Engineer: A tryptophan stands out among the leucines and charged residues on a helical face of this ferredoxin, the site our nanobody is aimed at.

The target sequence is: MTSTTTQQQLFQYLEDRFSCAQACTACARACALRASLAASDGTAEEELVRRKGILCAEVCDATCRVLSEQGPADEAGVRVRLEWCRTVCLECAHAFDGQPGAEDGAKACRECAQSCTDLLASLA

The starting nanobody is: QVKLQESGGGLVQPGESLTLSCAVSVRDFSTFSLGWYRQAPGKQREMVASILTDGSTNYLDSVKGRFTVSRDNTKNTVKLQMNSLKPEDTAIYYCNAIIIDLYQPGLYWGQGTQVTVSS

Folding the sequences together gives this model.
């Protein structure tokens, strides 16, 4: 069995990993909801909101599944996914800024991006 | 395929400035989110600045107000203006590009350029 210090480090890593997965889930839901409400005959801004929201929801869903798996650690693959997910979330947050009804989505995107940043800092 | 080439690193005194430049060999440069990362000896690589496809920027708190990232979509370049440099900014700086319009990761790195701020 691992020592108490090693177990605490593992626990903190797992907490960070699953907190990030939870943030990804919340972000995916918020993005999908806002994208579904975008007017199909709306402005270029509404079309951007729809496209970015759909992409962000899909990326966050995929990231959550990777982070929730209990298989062997693949740090390199997880790192690439977190970098990508963080960037997509920031892109989506900026597309949502100032758009009606997108405030919750923008906040969720930024929280998810921060969670990705925190988890990246705890790897290796 | 996708190639990133950094330039502009060097040795400077505290308080001086440097401009890093990165040339990105791609056809659809405007679809990439771009950034600058750094890695100091014994530390993890960290994002310093990013510039998104719409031109929006994000910065590491410790460099806000001192560093400015910009992109030129006609020259396929991204630049990092580093002012008021401190010894803690000593690191290898890497250019990074991420494809935003794909449903799977497209992430590319340059080879890095050394920035050394003497103490």
């Amino acid at each position: 069995m691992t020592s108490t210090t090693t177990q605490q480090q593992l626990f903190q890593y797992l907490e960070d990993r699953f907190s990030c997965a939870q943030a990804c889930t919340a972000c995916a839901r918020a993005c999908a909801l806002r994208a579904s409400l975008a007017a199909s005959d709306g402005t270029a801004e509404e079309e951007l909101v729809r496209r970015k929201g759909i992409l962000c929801a899909e990326v966050c869903d995929a990231t959550c599944r990777v982070l929730s798996e209990q298989g062997p650690a693949d740090e390199a693959g997880v790192r690439v996914r977190l970098e990508w997910c963080r960037t997509v979330c920031l892109e989506c947050a900026h597309a949502f800024d100032g758009q009606p009804g997108a405030e919750d989505g923008a906040k969720a995107c930024r929280e998810c991006a921060q969670s990705c940043t925190d988890l990246l800092a705890s790897l290796a | 395929q996708v190639k990133l080439q950094e330039s502009g690193g060097g040795l400077v005194q505290p308080g001086e400035s440097l401009t890093l430049s990165c040339a990105v060999s791609v056809r659809d440069f405007s679809t990439f989110s771009l950034g600058w990362y750094r890695q100091a000896p014994g530390k993890q690589r960290e994002m310093v600045a990013s510039i998104l496809t719409d031109g929006s920027t994000n910065y590491l708190d410790s460099v806000k107000g001192r560093f400015t990232v910009s992109r030129d979509n006609t020259k396929n370049t991204v630049k990092l203006q580093m002012n008021s440099l401190k010894p803690e900014d000593t690191a290898i700086y890497y250019c990074n590009a991420i494809i935003i319009d794909l449903y799977q990761p497209g992430l590319y790195w340059g080879q890095g350029t050394q920035v050394t701020v003497s103490s």

How do the two meet?

Analyst: Structures and binding effects here are all computed, and none has been checked by experiment. Numbering runs sequentially along each chain, without an antibody scheme. The tryptophan is the target's Trp84, flanked by Ile98 and Pro105 of the binder's CDR3. In CDR2, Leu52 lies against the target's Leu90, Glu91 and His94, while Thr53 hydrogen-bonds to Glu91. Framework Tyr37 hydrogen-bonds to the target's Glu83 and Arg86.

Engineer: What does S56R/Y103F do, in CDR2 and CDR3?

Analyst: It scores below the start. Ser56 hydrogen-bonds to the target's His94, and arginine bonds to that residue's backbone instead. Phe103 keeps the tyrosine's packing against the target's Leu55 and Glu58. So little changes that the contacts don't explain the drop.

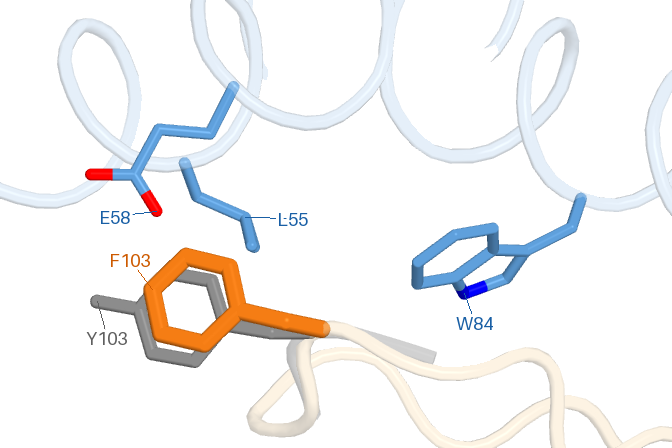
Y103F beside the target's Leu55, Glu58 and Trp84, with the old side chain gray, the new one orange and target residues blue. Here and below, any dashes link polar atoms that lie close in one sampled model; a bond that most other predictions lack is treated as absent in the text.

Engineer: And T53Y/L102M/Q104F, in the same loops?

Analyst: Predicted binding is greatly reduced, and no reliable pose emerges. Leu102 and Gln104 only graze the target, whereas Thr53 holds its Glu91 through both side chain and backbone. A bulky ring may disrupt that, though any of these mutations could contribute.

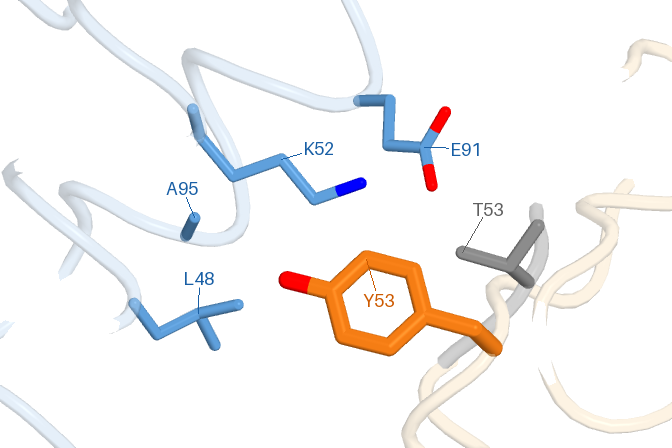
T53Y with the target's Leu48, Lys52, Glu91 and Ala95.

Engineer: How about L52Y/I98N?

Analyst: Predicted affinity decreases sharply, with no dependable placement of the binder. Both mutations add polarity to hydrophobic contacts: Leu52 by the target's Leu90, and Ile98 on its Trp84 and Thr87. Burying polar groups there may be costly.

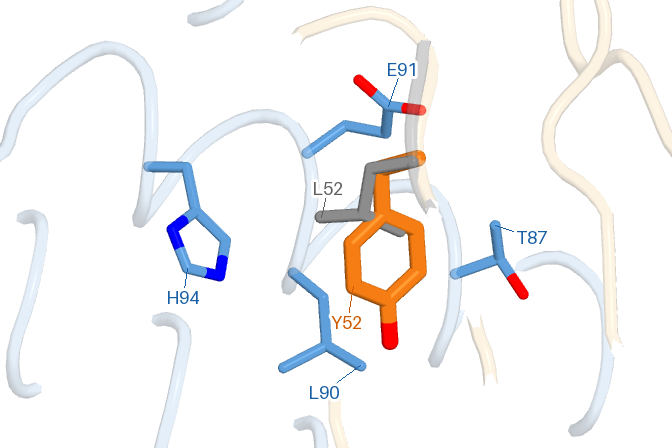
L52Y overlaid on the earlier pose, with the target's Thr87, Leu90, Glu91 and His94.

Engineer: What happens with S33D alone, in CDR1?

Analyst: The variant scores far below the start and has no settled pose. Ser33 just brushes the target's Thr87 and Glu91. Aspartate would bring extra bulk and a negative charge next to that glutamate.

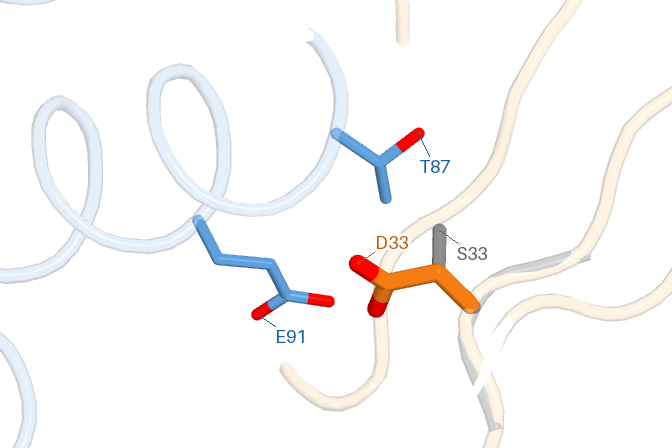
S33D overlaid on the earlier pose, near the target's Thr87 and Glu91.

Engineer: And an uncharged residue there, S33Y?

Analyst: Predicted binding is again heavily reduced, and the pose is uncertain. Charge cannot explain both results. Both replacements are larger than serine, so I infer that room is limited beside the target's Thr87 and Glu91.

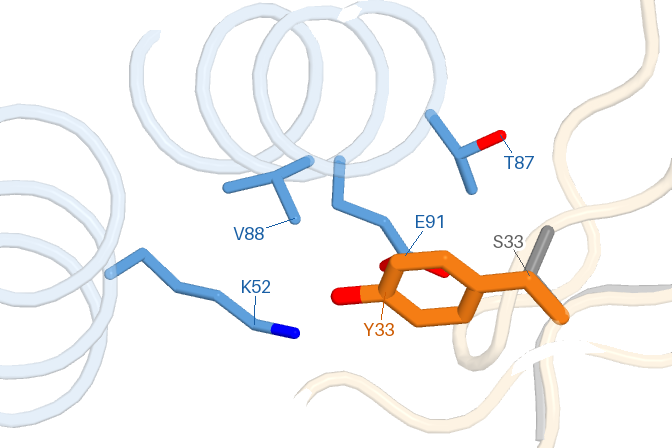
S33Y overlaid on the earlier pose, with the target's Lys52, Thr87, Val88 and Glu91.

Engineer: What about S33R/T53S/Y103H, across all three loops?

Analyst: This scores far below the start, without a trustworthy complex. Arginine complements the target's Glu91 in charge but may not fit. Ser53 keeps a hydroxyl while losing threonine's methyl, and His103 offers the target's Leu55 a smaller, more polar ring. Their effects can't be separated.

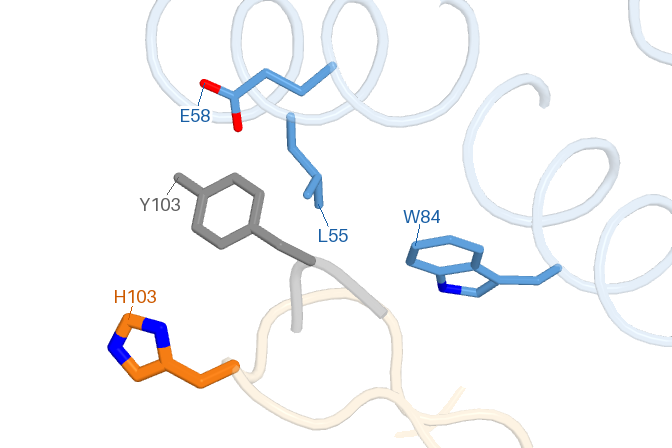
Y103H overlaid on the earlier pose, by the target's Leu55, Glu58 and Trp84.

Engineer: How does T53Q/L102A/P105G fare?

Analyst: Predicted affinity decreases steeply, leaving the binding mode unresolved. Glutamine lengthens the side chain facing the target's Glu91, alanine trims a marginal contact, and glycine removes the proline ring that rests on the target's Val80 and Trp84. CDR3 may also become floppier.

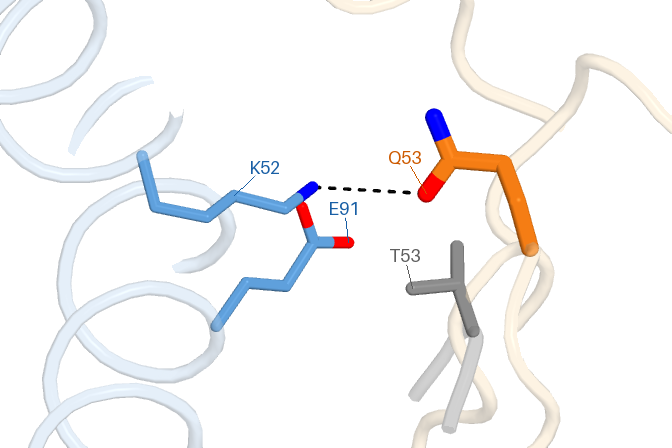
T53Q beside the target's Lys52 and Glu91.

Engineer: And T53N by itself?

Analyst: Predicted binding is strongly reduced, with no convincing pose, so changing this position alone is enough. Asparagine can form hydrogen bonds too, which suggests that threonine's compact, branched shape matters for engaging the target's Glu91.

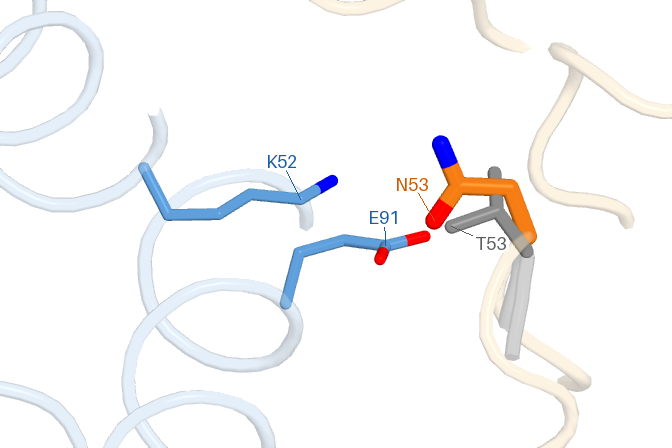
T53N overlaid on the earlier pose, with the target's Lys52 and Glu91.

Engineer: What comes of T31I/L52F/S56R, in CDR1 and CDR2?

Analyst: It scores above the start and becomes the parent sequence. Phe52 covers the same target residues as leucine, with a broader surface and no hydroxyl. Arg56 keeps contact with the target's His94 and forms a salt bridge with Asp97, despite the like charge of Arg110 nearby. That bridge is absent in S56R/Y103F, so context seems to matter. Position 31 makes no steady contact before or after.

Elsewhere, the binder's Asp54 gains packing on His94, while its Met47 and Pro105 lose the target's Arg86 and Val80, respectively. No single mutation can take the credit.

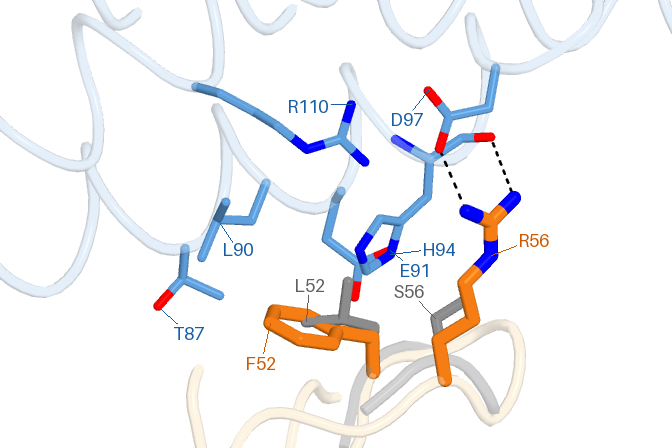
L52F and S56R with the target's Thr87, Leu90, Glu91, His94, Asp97 and Arg110.

Engineer: On that parent, what does T53N/I100M/D101W give?

Analyst: A large decrease in predicted affinity, and no credible pose. Methionine replaces a branched residue lying on the target's Thr87 and Glu91, and tryptophan adds bulk where Asp101 skims its Leu55. T53N could suffice to explain this, so we learn little about the others.

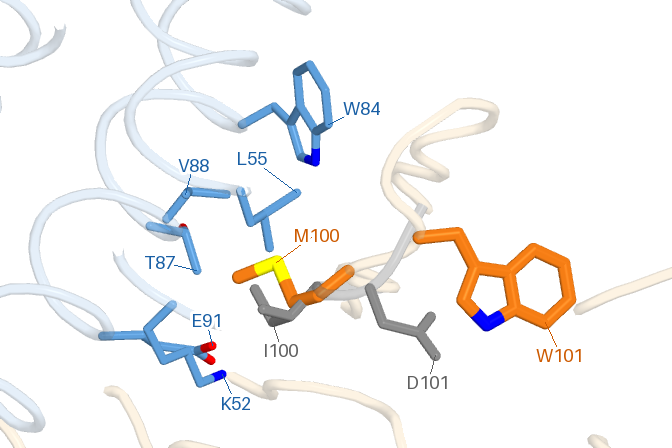
I100M and D101W with the target's Lys52, Leu55, Trp84, Thr87, Val88 and Glu91.

Engineer: And D54Q/Y103F?

Analyst: It scores far below the parent sequence, and its placement is unreliable. Asp54 rests against the target's His94 and may also shape the CDR2 turn. Tyr103 lies against the target's Glu58. Both variants containing Y103F lose ground, but neither isolates the missing hydroxyl.

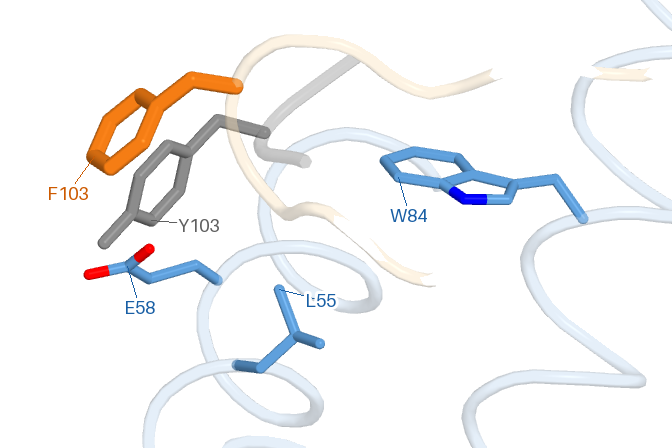
Y103F overlaid on the earlier pose, with the target's Leu55, Glu58 and Trp84.

Engineer: What does Q104G do in CDR3?

Analyst: Predicted binding is improved, and this becomes the parent sequence. Glutamine and glycine alike hardly contact the target's Trp84, but their neighbours shift. The binder's Leu102 now packs against the target's Leu55 and Glu58, while Tyr103 leaves that glutamate and Tyr37 loses packing on the target's Glu83. Glycine's backbone freedom probably lets the loop settle differently.

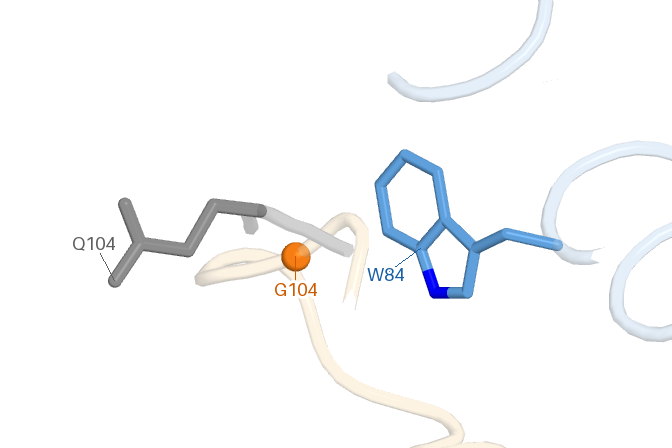
Q104G next to the target's Trp84.

Engineer: How about I100L, in the same loop?

Analyst: Predicted binding is essentially unchanged, so the parent keeps isoleucine. Leucine stays on the target's Val88 and Glu91 but loses Thr87, while the binder's Ser33 gains a hydrogen bond to Glu91. These changes may offset each other.

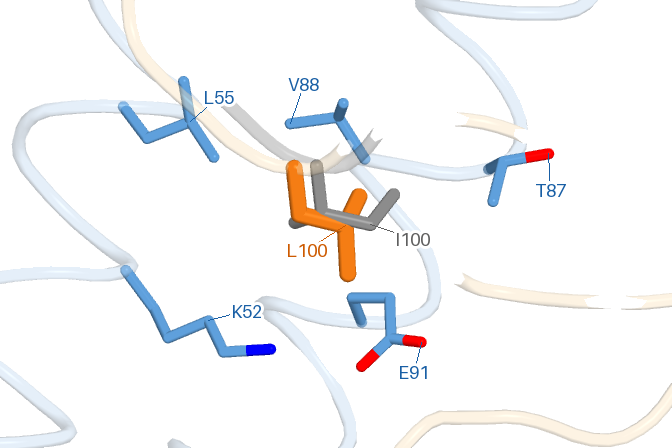
I100L among the target's Lys52, Leu55, Thr87, Val88 and Glu91.

Engineer: And N58E/D101S, in CDR2 and CDR3?

Analyst: Predicted affinity increases, making this the parent sequence. Asn58 has no stable contact, whereas glutamate there forms a salt bridge with the target's Arg86. Ser101, like aspartate, only brushes the target's Leu55 and Trp84, and the binder's Phe52 gains packing on Thr87. The bridge is a plausible cause, though removing the aspartate's charge could also help.

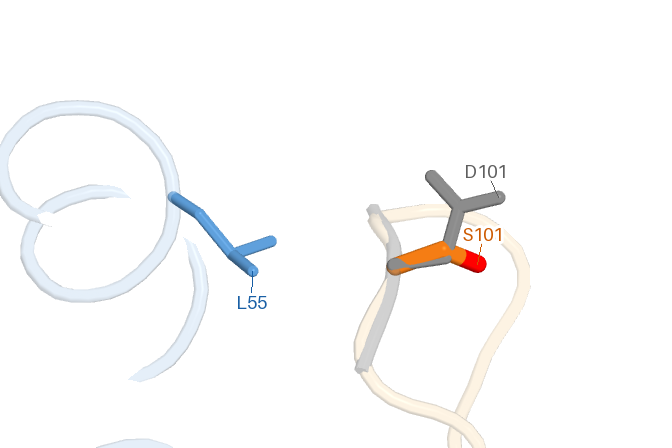
D101S near the target's Leu55.

Engineer: What about I98N/S101Q, both in CDR3?

Analyst: The variant scores far below the parent sequence. Asn98 hydrogen-bonds to the target's Thr87 but gives up isoleucine's packing on Trp84, and Gln101 remains peripheral. The binder's Ile100 gains contact with the target's Leu55, while Phe52 loses Thr87. I suspect a hydrogen bond poorly replaces hydrophobic cover of the tryptophan, which also fits L52Y/I98N, though I98N never appears alone.

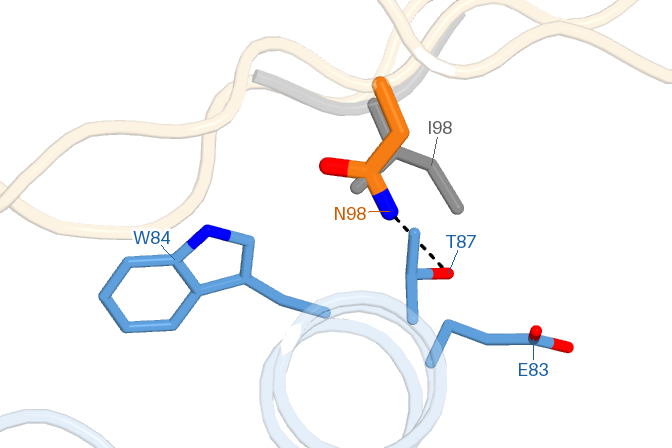
I98N with the target's Glu83, Trp84 and Thr87.

Engineer: Which design comes out best overall?

Analyst: The one carrying T31I/L52F/S56R/N58E/D101S/Q104G. It scores far above the start, with a confidently predicted interface.

Its sequence is: QVKLQESGGGLVQPGESLTLSCAVSVRDFSIFSLGWYRQAPGKQREMVASIFTDGRTEYLDSVKGRFTVSRDNTKNTVKLQMNSLKPEDTAIYYCNAIIISLYGPGLYWGQGTQVTVSS

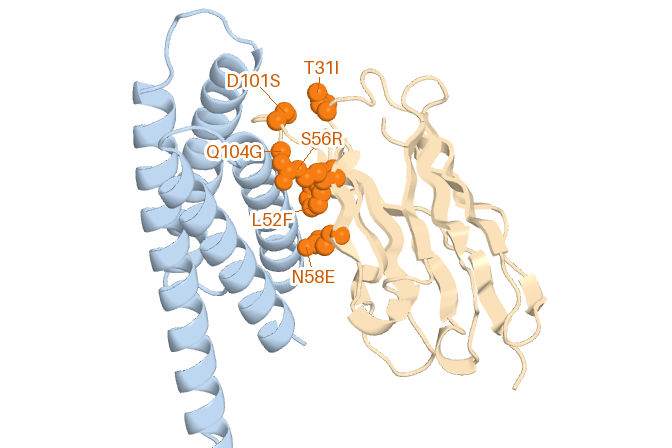
The final complex, with the target pale blue, the binder pale orange and side chains that differ from the start as orange spheres.

Engineer: So what does this target want from a binder?

Analyst: The predictions favor hydrophobic cover along its helices. The binder's Ile98 and Pro105 sit on the target's Trp84, Leu107 on Val80 and Glu83, and Phe52 across Thr87, Leu90, Glu91 and His94. Isoleucine or leucine serves at binder position 100, and glycine at 104 appears to help Leu102 reach the target's Leu55.

They also favor well-placed polar partners: the binder's Thr53 for the target's Glu91, Tyr37 for Glu83, and Arg56 and Glu58 for Asp97 and Arg86, respectively, although both charged residues arrive alongside other mutations. The clearest things to avoid are replacing the binder's Thr53 or enlarging its Ser33. Less certainly, avoid added polarity at binder positions 52 and 98, or changing Tyr103.